The target is a DUF1488 domain-containing protein from Herbaspirillum.

Target sequence: MNASYPCLTAEGLFFELSCGGESLLFRLSPEALTLLSQRCTYAMDAFNLYRAHEALIHLTARIVALENKSLPHILLDRCHFEADAAIHRAASQRLPTLPS

Starting binder: LREIADELQRGEEEARRHRAPDIPRHPQVASHLRTFERLLRQFRQVADEYDRAAAAGRSGRIPEAESRRQRQAAIKRLLKRLTNQVLLLTALAQ

Predicted complex (target, then binder):
């Protein structure tokens, strides 16, 4: 039924999270999973991808839930995980070139 | 929202205890960790703004539509800053 989360479906990856003492159901959309996979140079299945980004996904979920407690679940979509283009470029370039 | 900031701070402290020994040889990593602490304080400031907007709406000091607008703006700022910071820290950890 719904006792085993996280759960992958055609509509995305479902997971439960306790927010303020309330257990809420979230859906990580296929589009959001695709965005997160693009930040890895290595192909991962959806469960490993979820585990690799678990802290970000859970923190984003808690923030979204403050204003968007939808039934039957709260959607985490691509737009919740998008970074600024300038930050994305800076992240690619800063690691090998900043001595300080 | 303050609870979220507190959880993030605890998570960072736990990660610091488990950090690989050879990572501290990168001065840029130390600099970015200091930047993260500053951004965490900014998270707390935005959380205060969110709480004040919510309280003002409950008390009737401002209209509910304005309270919602202010809360949603705070949420958008938090999500953007969170994503930007995580991307930078992830790039550094690789």

All structures and changes in binding described here are computed predictions, and none has been checked by experiment.

## Step 1: positions 75 and 84

The binder edits are I to F at position 75 and N to F at position 84, both in helix 3. I75 rests against target I63 and L66, while N84 hydrogen-bonds to the side chain and backbone of target D84 and touches target I87.

The variant ranks worse than the starting design, which remains the reference, and the model cannot place it reliably. Phenylalanine cannot make asparagine's side-chain hydrogen bonds, though extra bulk at 75 may also matter.

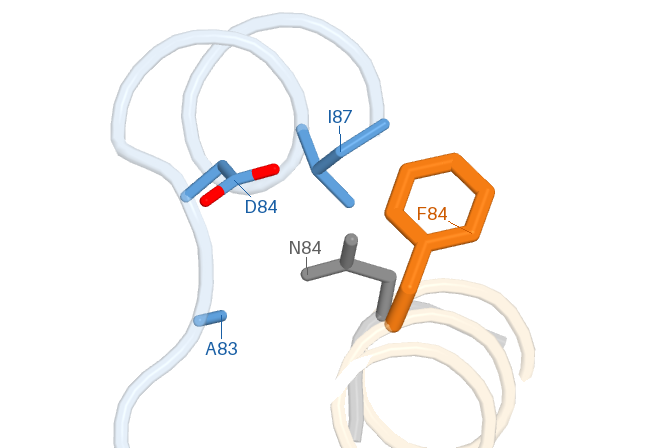
N to F at position 84, overlaid on the reference pose, with the old side chain gray, the new one orange and target A83, D84 and I87 blue. The close-ups each come from a single predicted structure, whose polar contacts are dashed; a bond that most other predictions lack is treated as absent in the text.

## Step 2: positions 27, 82 and 84

This step combines P to T at position 27, L to M at position 82 and N to K at position 84. P27 has no lasting target contact, L82 lies against target L56 and L59, and N84 bonds to target D84.

Predicted binding is weaker, with no dependable pose. Lysine could pair with aspartate, but that may be a poor substitute for the short amide's hydrogen bonds.

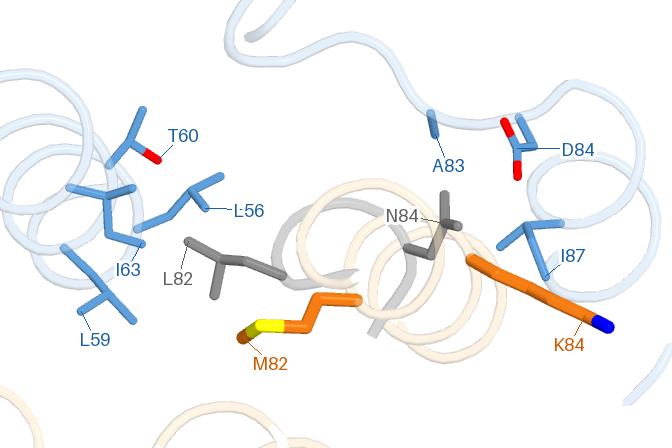
L to M at position 82 and N to K at position 84, overlaid near target L56, L59, D84 and I87.

## Step 3: positions 71, 84 and 86

The edits are R to N at position 71, N to M at position 84 and V to W at position 86. R71 forms a salt bridge with target E67, N84 bonds to target D84, and V86 touches target L56.

This design ranks worse, and its placement is uncertain. Giving up polar interactions at both 71 and 84 is a plausible cause, as is crowding by tryptophan.

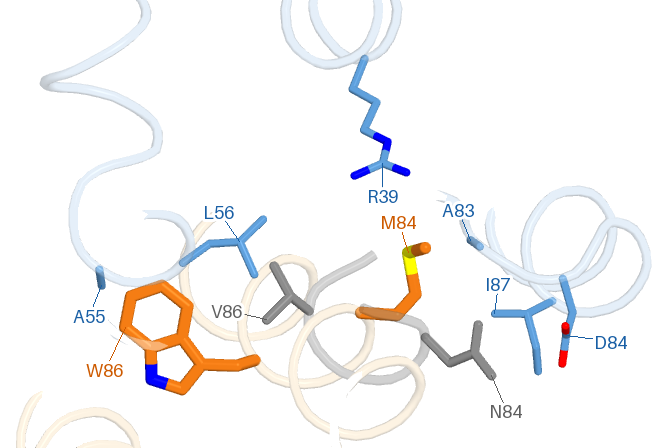
N to M at position 84 and V to W at position 86, overlaid near target L56, D84 and I87.

## Step 4: positions 71, 80 and 84

Here the edits are R to Y at position 71, K to R at position 80 and N to R at position 84. R71 pairs with target E67. K80 bonds to the backbone of target E82 and forms a salt bridge with target D84, which is also N84's partner.

By the model, the variant is less likely to bind. No clear pose emerges, but extra positive charge near target D84 apparently cannot make up for the original interactions.

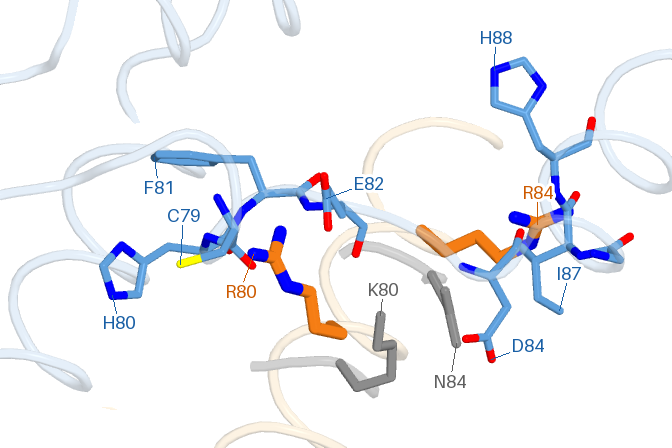
K to R at position 80 and N to R at position 84, overlaid near target E82, D84 and I87.

## Step 5: positions 79 and 84

Next come L to W at position 79 and N to W at position 84. L79 nestles among target T60, I63 and V64, while N84 meets target D84 and I87.

The pair ranks worse and yields no trustworthy pose. The indole rings may be too large for these sites, and the amide at 84 is gone again.

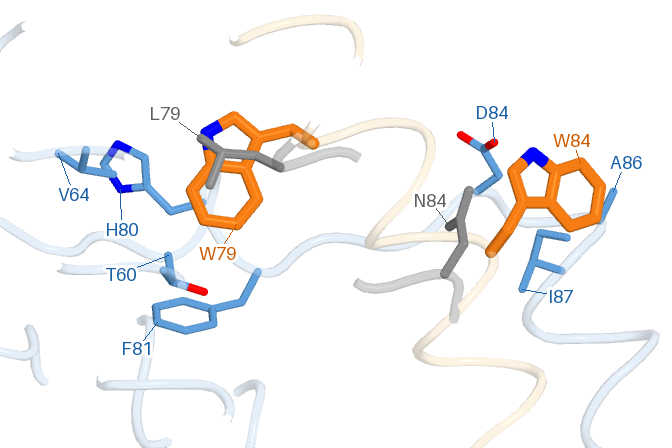
L to W at position 79 and N to W at position 84, overlaid near target T60, V64, D84 and I87.

## Step 6: positions 79 and 92

L to E at position 79 accompanies L to I at position 92. L79 contacts target T60, I63 and V64, and L92 touches target L95.

Predicted binding weakens, and the geometry is unresolved. Placing a charge against a largely nonpolar patch seems a likelier cause than the conservative edit at 92.

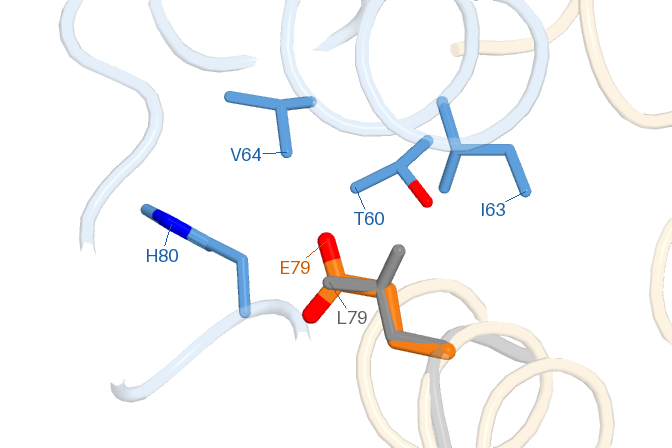
L to E at position 79, overlaid near target T60, I63, V64 and H80.

## Step 7: positions 4 and 75

The edits are I to W at position 4 and I to F at position 75. I4, in helix 1, touches target L59, R62 and I63, and I75 meets I63 and L66 on the same target helix.

The result ranks worse, without a reliable placement. Larger rings may keep the helices from fitting closely.

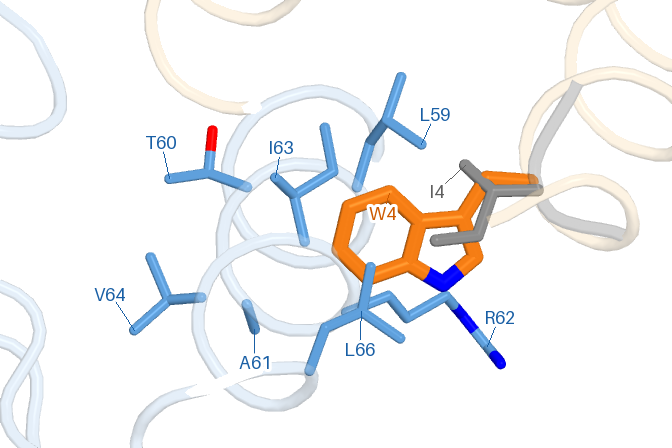
I to W at position 4, overlaid near target L59, R62, I63 and L66.

## Step 8: positions 78, 79 and 82

This step makes L to F at position 78, L to H at position 79 and L to P at position 82. Together these leucines cover target L56, L59, T60, I63 and V64.

The model finds binding less likely and settles on no pose. Proline probably disturbs helix 3, while the other edits reshape its nonpolar face.

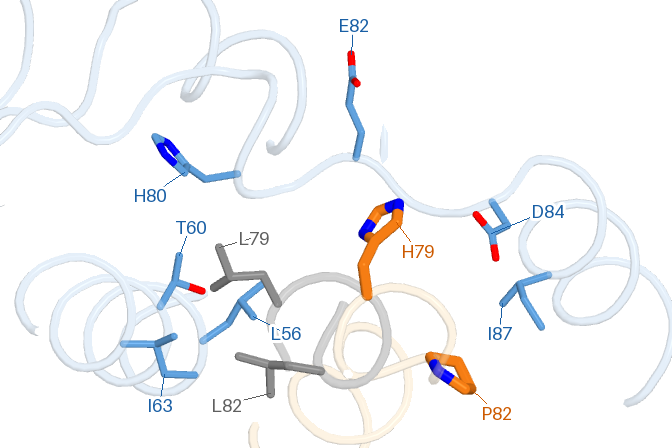
L to H at position 79 and L to P at position 82, overlaid near target L56, T60, I63 and H80.

## Step 9: positions 75, 84 and 91

The edits are I to W at position 75, N to W at position 84 and A to Y at position 91. I75 touches target I63 and L66, N84 bonds to target D84, and binder A91 meets the target's own A91.

Predicted binding is weaker, with the new contacts uncertain. These large aromatics may hold helix 3 away from the target.

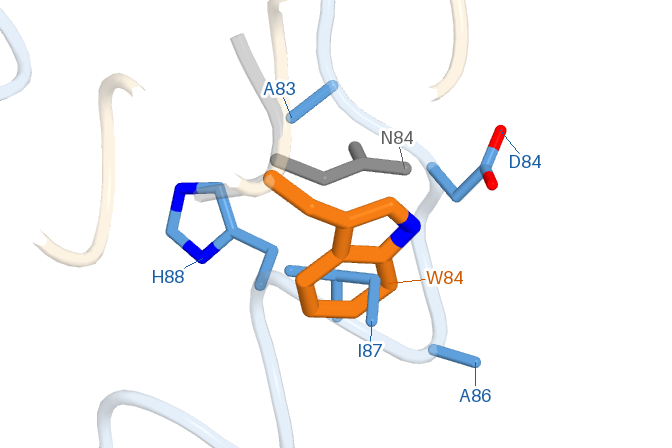
N to W at position 84, overlaid near target D84, I87 and H88.

## Step 10: positions 28 and 43

Both edits lie in helix 2: Q to V at position 28 and F to M at position 43. Q28 grazes target T97, and F43 has no consistent target contact.

The variant ranks better and becomes the reference. V28 makes no lasting contact, and M43 only brushes target L59. Binder Y50, L87 and A91 lose their packing against target L66, H88 and A91, respectively. These contacts do not explain the gain.

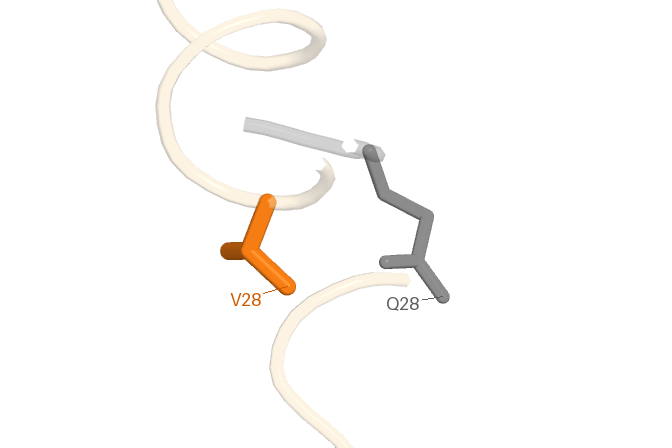
Q to V at position 28, with the old binder overlaid on the new pose and no target residue close enough to draw.

## Step 11: positions 14, 43 and 81

The edits are E to R at position 14, M to F at position 43 and R to L at position 81. Neither E14 nor R81 contacts the target steadily, and M43 brushes target L59.

Predicted binding is far stronger, and this design becomes the reference. The restored F43 now lies against target I63, while R14 and L81 have no regular target partner. Binder H18 and R19 gain contacts with L98 and L95, respectively, in the target's C-terminal tail. Binder I4 trades target R62 for L59, and binder L8 and L87 lose target L59 and R39, respectively.

The edits may act indirectly, adjusting the binder's helices so that they engage the tail. No single edit can take the credit.

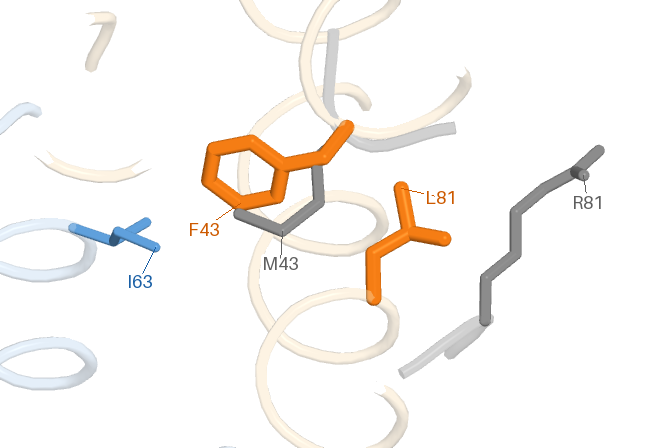
M to F at position 43 and R to L at position 81, with the old binder overlaid on the new pose and target I63 shown.

## Step 12: positions 39, 79 and 82

This step combines L to D at position 39, L to A at position 79 and L to F at position 82. L39 grazes target I87. L79 touches target T60, I63, V64 and H80, and L82 touches target L56, L59, T60 and I63.

It ranks far worse, with no reliable pose. Alanine may leave a gap, phenylalanine may crowd its neighbors, and aspartate may destabilize helix 2.

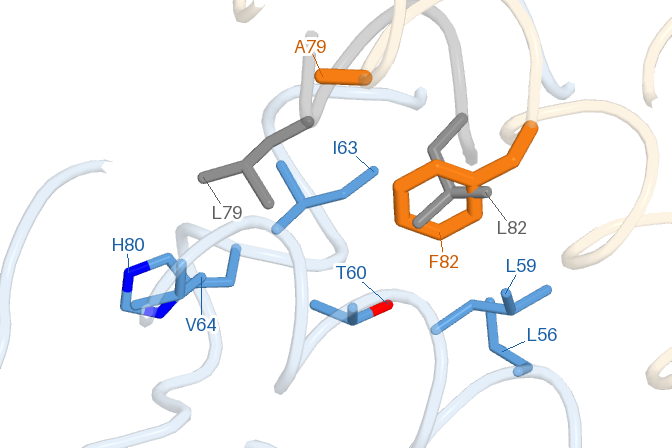
L to F at position 82 and L to A at position 79, with target L56, L59, T60, I63, V64 and H80.

## Step 13: positions 7 and 19

Helix 1 receives E to F at position 7 and R to P at position 19. E7 lightly touches target L59 and R62. R19 lies against target L95 and L98 and hydrogen-bonds to the backbone of target P96.

By the model, binding is less likely. F7 packs against target L59, but P19 keeps no regular contact, and binder H18 loses target L98. Releasing part of the tail probably outweighs the new packing.

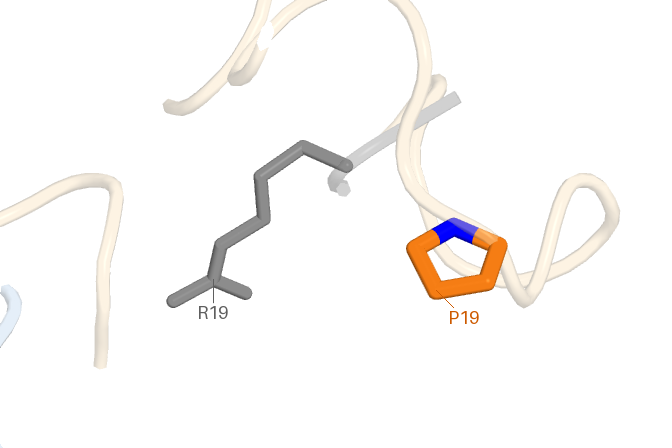
R to P at position 19, with the old binder overlaid on the new pose and no target residue close enough to draw.

## Step 14: positions 19 and 80

The edits are R to M at position 19 and K to N at position 80. R19 holds the target's tail, while K80 lies along target E82, A83 and D84, forming a salt bridge with the last.

Predicted binding is far weaker. N80 hydrogen-bonds to target D84 and the backbone of target E82, but cannot form the salt bridge. M19 does not hold the tail, and binder H18 again loses target L98. Both sites may contribute to the drop.

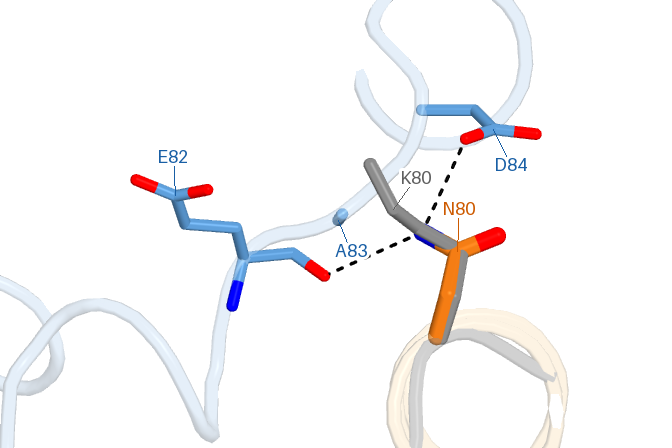
K to N at position 80, with target E82, A83 and D84.

## Step 15: positions 71 and 86

R to N at position 71 comes with V to S at position 86. R71 pairs with target E67, and V86 rests on target L56.

The design ranks far worse and cannot be placed with confidence. The likely costs are a lost salt bridge and a small polar residue facing leucine.

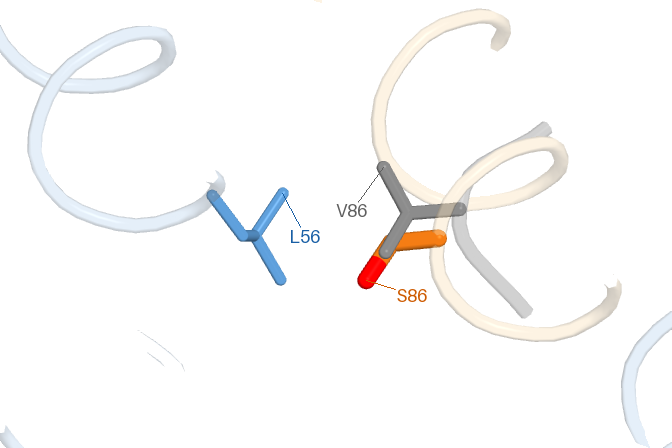
V to S at position 86, with target L56.

## Step 16: positions 18 and 84

The edits are H to Y at position 18 and N to K at position 84. H18 contacts target L98, and N84 bonds to target D84 and touches target I87.

The model rates this variant far less likely to bind. K84 forms a salt bridge with target D84 and still touches target I87, but the backbone hydrogen bond is gone. Y18 only grazes target L98. Binder H32 also loses packing against target A90, as does K80 against target A83 and D84. The new charge pair apparently cannot offset the looser fit.

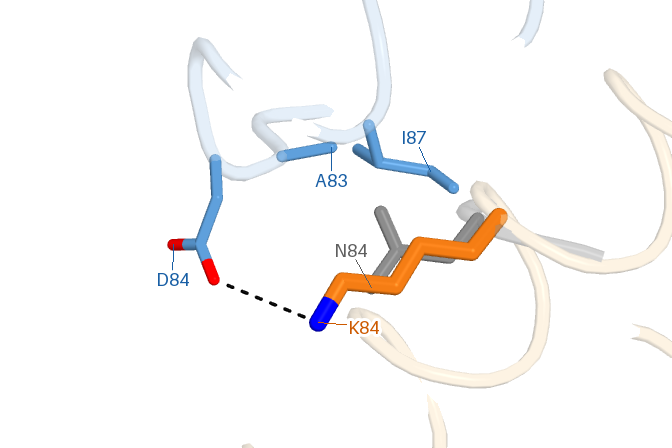
N to K at position 84, with target A83, D84 and I87.

## Step 17: positions 26 and 84

This step pairs H to I at position 26 with N to F at position 84. H26, in a loop, rests on target P96, and N84 meets target D84 and I87.

Predicted binding is far weaker, and the pose shifts. F84 keeps only target I87, and I26 has no lasting contact. Binder H18 loses target L98, while R19 loses target L95 and its bond to target P96. Either edit could cause the shift that seems to loosen the tail.

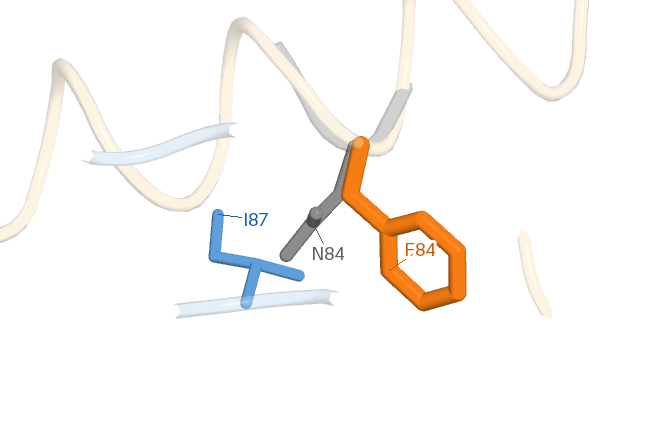
N to F at position 84, with the old binder overlaid on the new pose and target I87 shown.

## What the predictions favor

The best design comes from step 11 and ranks far better than the start, with a confidently predicted interface. It carries E to R at position 14, Q to V at position 28 and R to L at position 81, with position 43 back to F.

Final binder: LREIADELQRGEERARRHRAPDIPRHPVVASHLRTFERLLRQFRQVADEYDRAAAAGRSGRIPEAESRRQRQAAIKRLLKLLTNQVLLLTALAQ

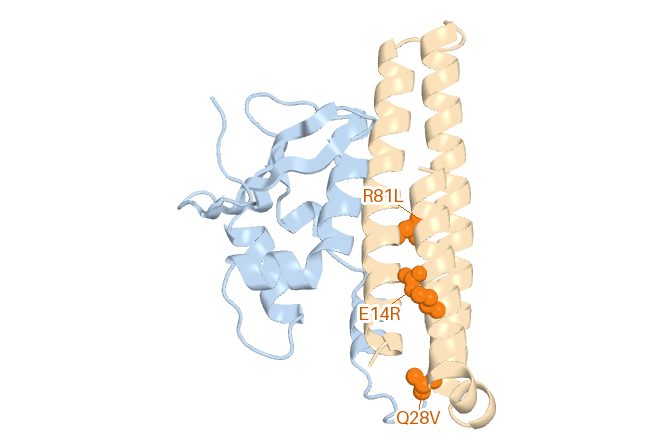
The final complex, with the target pale blue, the binder pale orange and side chains that differ from the start as orange spheres.

Every step changes several residues, so preferences at single positions are inferences. The predictions favor medium-sized aliphatic side chains at binder I4, I75, L78, L79, L82 and V86, joined by F43, against the target's nonpolar surface from L56 to L66. Polar anchors flank this patch: positively charged R71 for target E67, and positively charged K80 plus the short amide of N84 for target D84.

They also favor holding the target's tail. In the final model, binder H18, R19, H26, V28 and V29 gather around target L95, P96 and L98, with arginine supplying both packing and a hydrogen bond to the target's backbone.

The changes to avoid appear to be added aromatic bulk, charge, proline or undersized residues on the aliphatic face, and replacement of R19 or the polar anchors. The predicted gains come from keeping these contacts and editing positions that scarcely touch the target.